# Mutating a nanobody against an acyl carrier protein

The target is the acyl carrier protein of Nitrosomonas marina.

Target sequence: MSANKVVKGILSEKLGVDRRSIRMESRIGDDLGADSLKYLEIIIALESGLDIRIEDADAEKVVTVRDLLDVVRNEVDLKRQAKAA

Starting nanobody, numbered sequentially along the chain: QVQLVESGGGLVQAGGSLRLSCTASGYTFSRLTMAWYRQAPGKERELVAAITSSGRPYYADSVKGRFTISRDNTKNTVSLQMDSLKPEDTAVYYCNALYIDVEGGSADDFWGQGTQVTVSS

Predicted complex (target, then binder):
Amino acid sequence: MSANKVVKGILSEKLGVDRRSIRMESRIGDDLGADSLKYLEIIIALESGLDIRIEDADAEKVVTVRDLLDVVRNEVDLKRQAKAA
Amino acid sequence: QVQLVESGGGLVQAGGSLRLSCTASGYTFSRLTMAWYRQAPGKERELVAAITSSGRPYYADSVKGRFTISRDNTKNTVSLQMDSLKPEDTAVYYCNALYIDVEGGSADDFWGQGTQVTVSS
């Protein structure tokens, strides 16, 4: 499973942007056009699609696509570690 | 390829309650994220509540504490219990289903035709 693919796919669908134009340094609000409700929709889609939990505090710190991907990867890793325990 | 049918809309006085229901067909319901959106005249369609495939609910700030979303995977239904209704809640309410293809990295939204909710003062 590629978190990169899923993140870009959801951003493309929810924000109406070409996925090829999404860069790691793109700002989700300023560059890609997400308002607060669109951002919530993106978070819900990620949580549902990847079966992870993204805490409000972590979501609030996200500015760029790289930031979002880092949060998602960390939660996927934590979920994997919990299953192995 | 998902078909969504809403019911339960109507006219109610402020302070009243309504329960919206949406039945999905055509896809594996338990895999979908279900949501309710609303659109008032002259405004953009906006998220009201969502419930993930695992059953976690989310609410817009304007409806927290008054609305409750739930799903029944055995009946392929999602419901929205709307209590303490206000005139500002007047809108067409749309059922939404989101399918995410994790392998392909794509997301697809499906929409019902909408049901009118009118809250009189």

All structures and binding effects described here come from computation, and none has been measured.

## Y58H

What happens when Y58, in the nanobody's CDR2, becomes histidine? Predicted affinity is about the same as for the starting design, which remains the reference, meaning the best design so far.

Like tyrosine, histidine packs against target L40 and I44 and hydrogen bonds to target E47, so a smaller polar ring seems able to do the same job. Nearby, binder R56 gains a hydrogen bond to the backbone of target I54, while binder T52 and S53 lose contacts with target S48.

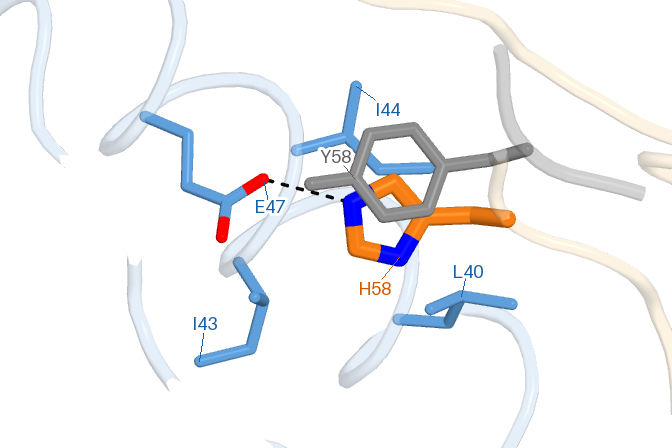
Y58H beside target L40, I43, I44 and E47, with the old side chain in gray, the new one in orange and target residues in blue. The close-ups each come from a single predicted structure, whose polar contacts are dashed; the discussion ignores those that don't recur across predictions.

## S54Y + R56Y + G105S

How does the binder fare with two new tyrosines in CDR2 and a serine in CDR3? Predicted affinity decreases sharply, and the complex cannot be modelled reliably.

In the reference, S54 grazes target D51, R56 lies against target R53, and the backbone of G105 hydrogen bonds to target R19. The rings may crowd the target's loop, or CDR3 may need glycine's flexibility, but the causes cannot be separated.

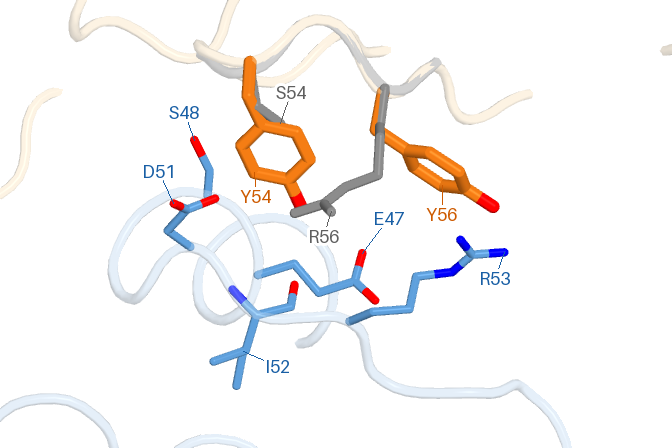
S54Y and R56Y laid onto the reference pose, near target E47, S48, D51, I52 and R53.

## T33D + R56Q + A107F

Suppose all three CDRs change, with aspartate at 33, glutamine at 56 and phenylalanine at 107? The predicted effect is strongly negative, and no trustworthy pose emerges.

Binder T33 ordinarily packs against target S48 and hydrogen bonds to it, while A107 rests on target E13. Aspartate could be costly to bury and phenylalanine could be too large. The design also gives up the arginine beside target R53, so no single mutation can be blamed.

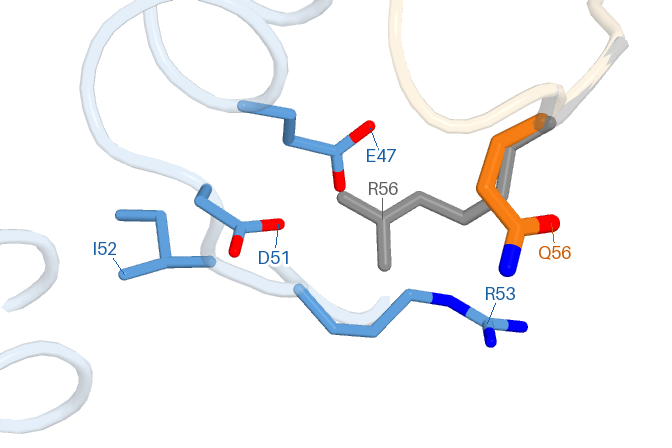
R56Q placed on the reference pose, with target E47, D51, I52 and R53.

## R56H + L98F + E103R

What does histidine at 56 do alongside a new ring and a charge reversal in CDR3? The combination is expected to reduce affinity greatly, and its placement on the target is uncertain.

Besides replacing R56, it enlarges binder L98, which sits against target K14 and A45. It also puts a positive charge where E103 brushes target K5. Repulsion from that lysine is plausible, though untested on its own.

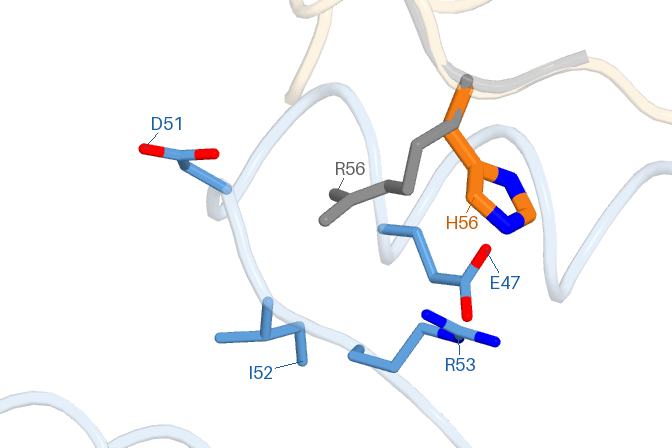
R56H overlaid on the reference pose, near target E47, D51, I52 and R53.

## T33M + T52S + V102D

What if the binder takes methionine at 33, serine at 52 and aspartate at 102? Predicted affinity falls steeply, again without a dependable pose.

T33 in CDR1 and T52 in CDR2 both pack against target S48, and V102 in CDR3 touches target M1. Methionine lacks threonine's hydrogen-bonding hydroxyl, serine lacks its methyl group, and aspartate makes a nonpolar contact charged. Any of these could contribute.

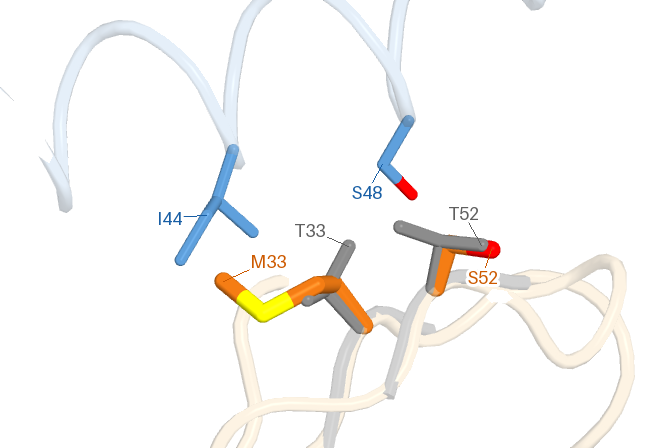
T33M and T52S laid onto the reference pose beside target I44 and S48.

## Y58L

Can leucine stand in for the binder's tyrosine at 58? This single mutation has a large negative predicted effect and leaves the binding pose unresolved.

Leucine might seem a good match for target L40 and I44, but it has neither a flat ring nor a group that can hydrogen bond to target E47. Tyrosine and histidine have both, which suggests that this position needs more than hydrophobic bulk.

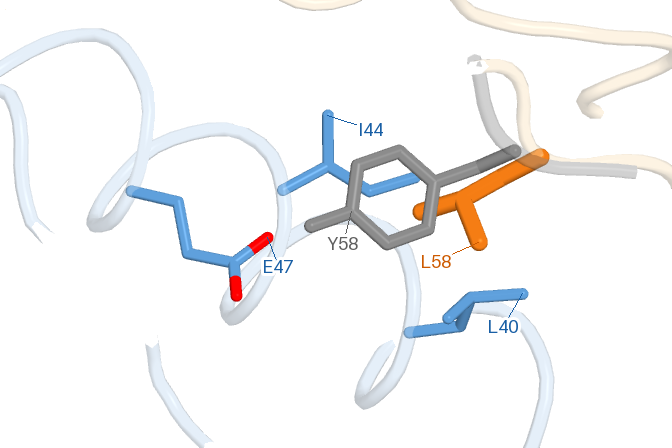
Y58L with target L40, I44 and E47.

## R56Q + L98V + G105I

What follows when glutamine at 56 is joined by two branched side chains in CDR3? A large decrease in affinity is predicted, with no convincing model of the complex.

Valine may fall short of target K14 and A45, which L98 reaches. Isoleucine restricts the backbone at 105, where glycine hydrogen bonds to target R19. Since R56 changes too, these explanations remain guesses.

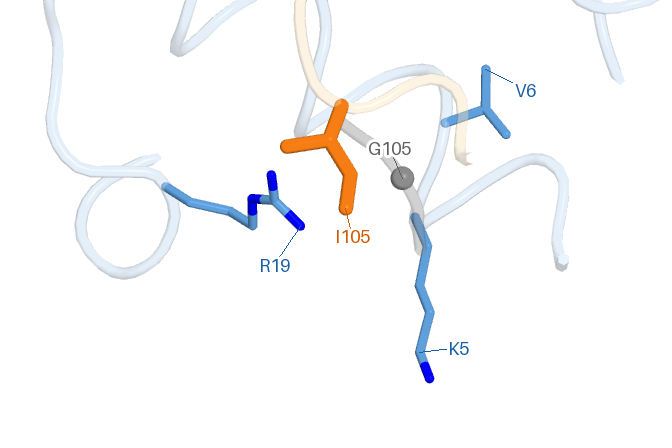
G105I near target K5, V6 and R19.

## R56L

What happens when binder R56 alone is replaced, by leucine? Predicted affinity decreases.

Leucine still packs against target R53, so the contacts do not explain the loss. Arginine's length and charged tip may suit this polar patch, which includes target E47 and D51. The starting design is still the reference.

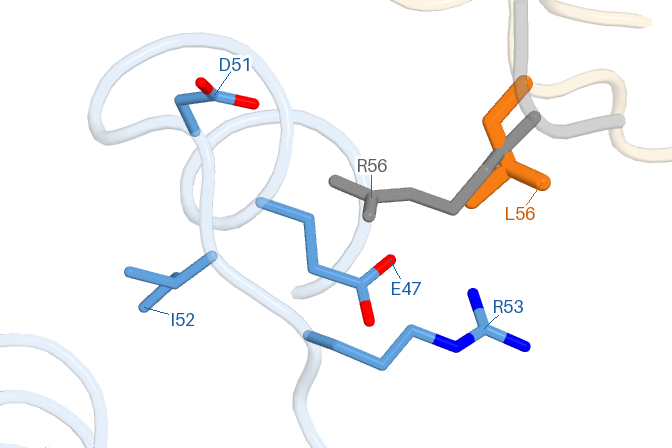
R56L beside target E47, D51, I52 and R53.

## G104D

How does an aspartate at 104 in CDR3 affect the design? The mutation is expected to enhance affinity, and this design becomes the reference.

Glycine only grazes target R19, whereas D104 hydrogen bonds to it through its own backbone. Aspartate may hold the loop in a favorable shape, and its negative charge may suit the neighborhood of target K5 and R19.

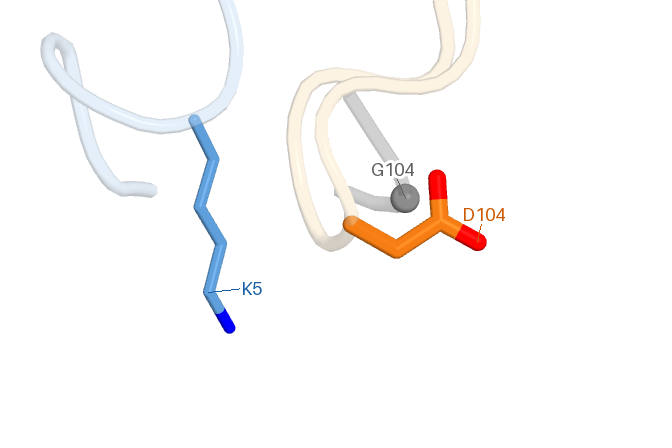
G104D next to target K5.

## S53N + Y58H + A107I

With D104 in place, what comes of asparagine at 53, histidine at 58 and isoleucine at 107? Predicted affinity increases, and all three mutations are carried forward.

Binder I107 keeps alanine's contacts with target I10 and E13 and extends to K14. H58 preserves tyrosine's interactions, while N53 gives up serine's hydrogen bonds to target S48. Binder T33 and T52 also stop packing against S48.

Elsewhere, binder R56 now packs against target E47 and hydrogen bonds to the backbone of target I54, and framework L47 shifts from target L37 to L40. Y58H alone was neutral earlier, so the added packing at 107 is a tempting explanation, but nothing isolates it.

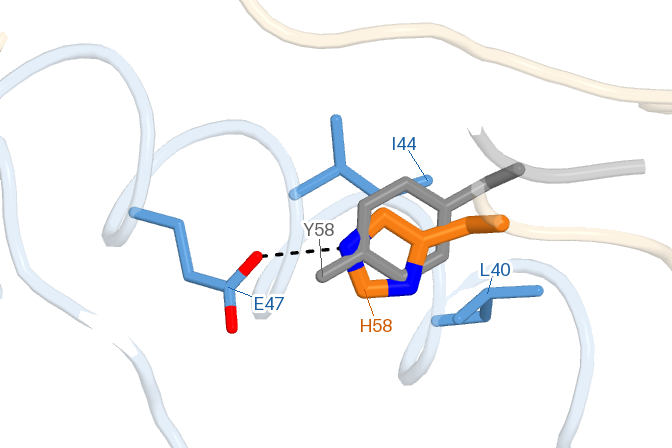
Y58H with target L40, I44 and E47.

## L98M

Does it matter whether CDR3 carries leucine or methionine at 98? The predicted effect of methionine is positive, making this design the new reference.

Both side chains pack against target A45, so no new contact accounts for the gain. Methionine is unbranched and flexible, and may simply fit better against this part of the helix.

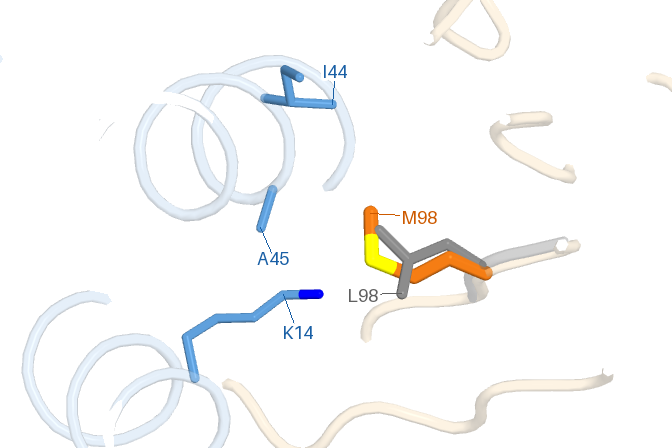
L98M near target K14, I44 and A45.

## T33Q + R56N + M98F

What is the effect of amides at 33 and 56 together with phenylalanine at 98? They are expected to reduce affinity, so the reference stands.

Binder Q33 keeps the hydrogen bond to target S48, packs against I44 and S48, and hydrogen bonds to the backbone of A45. F98 reaches target K14 as well as A45. However, N56 replaces arginine's salt bridge to target E47 with a hydrogen bond and loses the bond to the backbone of target I54.

Packing is also lost between binder H58, I100 and D104 and target L40, A45 and K5, respectively. New contacts at mutated positions can evidently come with losses across the rest of the interface.

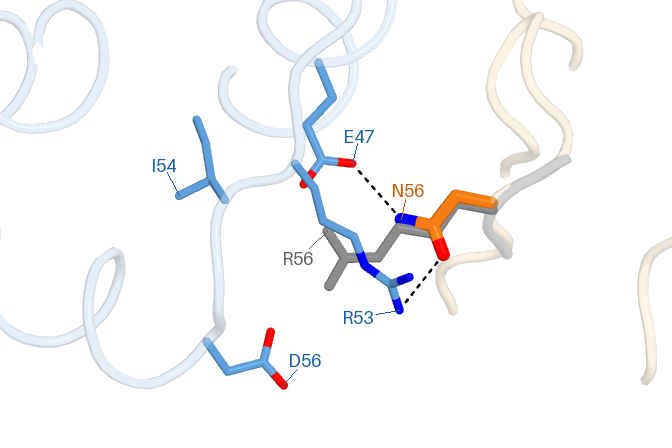
R56N with target E47, R53, I54 and D56.

## E103V

What if binder E103 trades its charge for a nonpolar valine? Predicted affinity is essentially unchanged, and the mutation is not kept.

Glutamate barely reaches target K5, and valine only skims K5 and V6. This CDR3 position appears too peripheral for its negative charge to matter much.

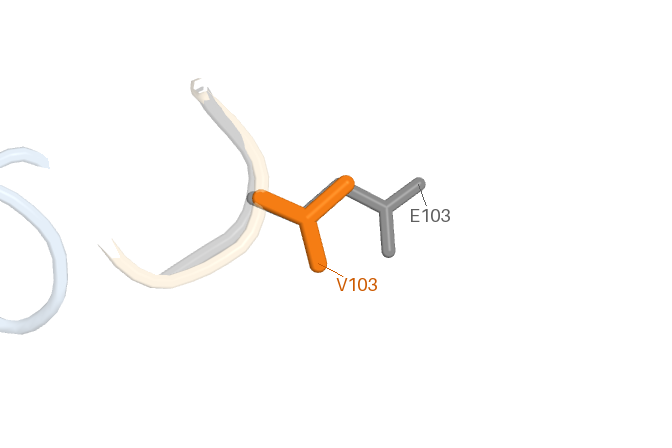
Close-up of E103V, with no target residue near enough to be drawn.

## S106T

Does an extra methyl group at 106 in CDR3 make a difference? The predicted effect is neutral, and serine stays.

Serine lightly touches target E13, and threonine adds only a glancing contact with target R19. Neither seems to engage the surface closely.

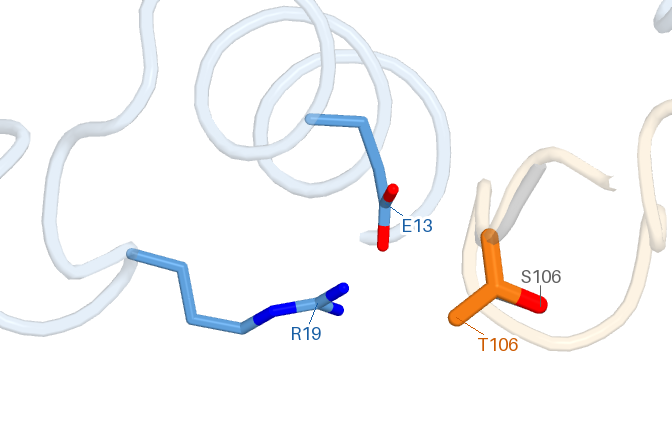
S106T near target E13 and R19.

## T52S + R56K + Y59R

How does CDR2 respond to serine at 52, lysine at 56 and arginine at 59? Predicted affinity decreases greatly, and the reference is retained.

Binder K56 keeps the salt bridge to target E47, the packing against target R53 and the hydrogen bond to the backbone of target I54, but no longer packs against E47. S52 loses threonine's faint contacts with target I44 and E47. R59, like tyrosine, merely brushes target L40, and binder D104 leaves target K5.

These modest changes do not readily explain so large a drop. Even chemically conservative mutations can be part of a much poorer design.

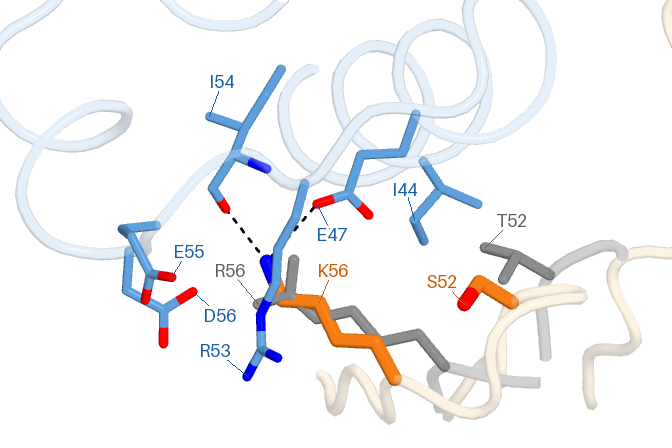
R56K and T52S with target I44, E47, R53, I54, E55 and D56.

## E103D

What happens if binder E103 keeps its charge but shortens to aspartate? Little change in affinity is expected, so the reference keeps glutamate.

D103 grazes target M1 and K5, and neighboring D104 stops packing against K5. As with valine, the result suggests that position 103 contributes little.

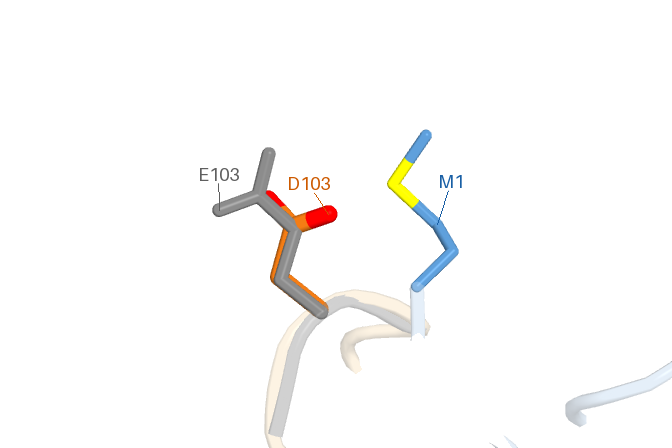
E103D beside target M1.

## What this target wants from a binder

The best design carries S53N + Y58H + L98M + G104D + A107I. Its predicted affinity is far higher than that of the starting nanobody, and its interface is modelled with confidence.

Its sequence is: QVQLVESGGGLVQAGGSLRLSCTASGYTFSRLTMAWYRQAPGKERELVAAITNSGRPHYADSVKGRFTISRDNTKNTVSLQMDSLKPEDTAVYYCNAMYIDVEDGSIDDFWGQGTQVTVSS

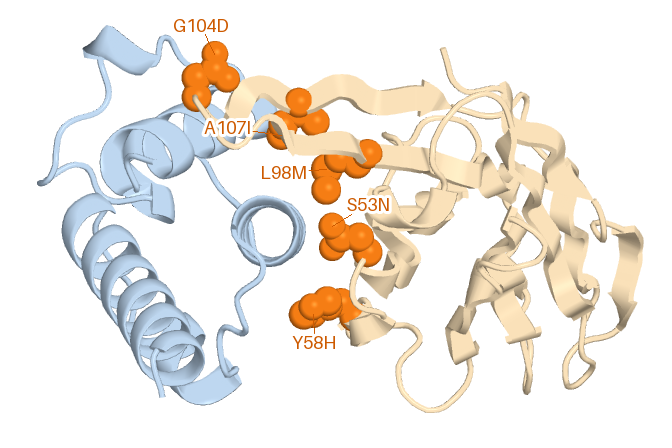
The whole final complex, with the target in pale blue, the binder in pale orange and the side chains that differ from the start as orange spheres.

The predictions favor a binder that covers the target's helical face from L37 to G49. Binder A50 packs against target I44, M98 and I100 against A45, and I100 and V102 against G49. Framework E46 and L47 cover target L37, L40 and E41. Hydrogen bonds from binder Y37 to target E41 and from binder T33 to target S48 complement this packing.

In CDR2, the predictions favor a polar ring at 58, histidine or tyrosine, that lies against target L40 and I44 and hydrogen bonds to E47. They also favor arginine at 56, which pairs with target E47 and reaches the backbone of I54 despite the like charge of target R53. Every design that replaces it has lower predicted affinity, although only leucine is tested alone.

In CDR3, methionine is preferred to leucine at 98, and aspartate to glycine at 104, near target K5 and R19. Isoleucine at 107 fits against target E13 and K14, but its benefit, like that of N53, is seen only in combination. Positions 103 and 106 tolerate the mutations tried without a predicted gain.

The clearest things to avoid are leucine at 58 and at 56. Changes to binder T33, T52 and G105, and phenylalanine or valine at 98, also deserve caution, though they appear only in combinations with lower predicted affinity and their individual effects are unknown.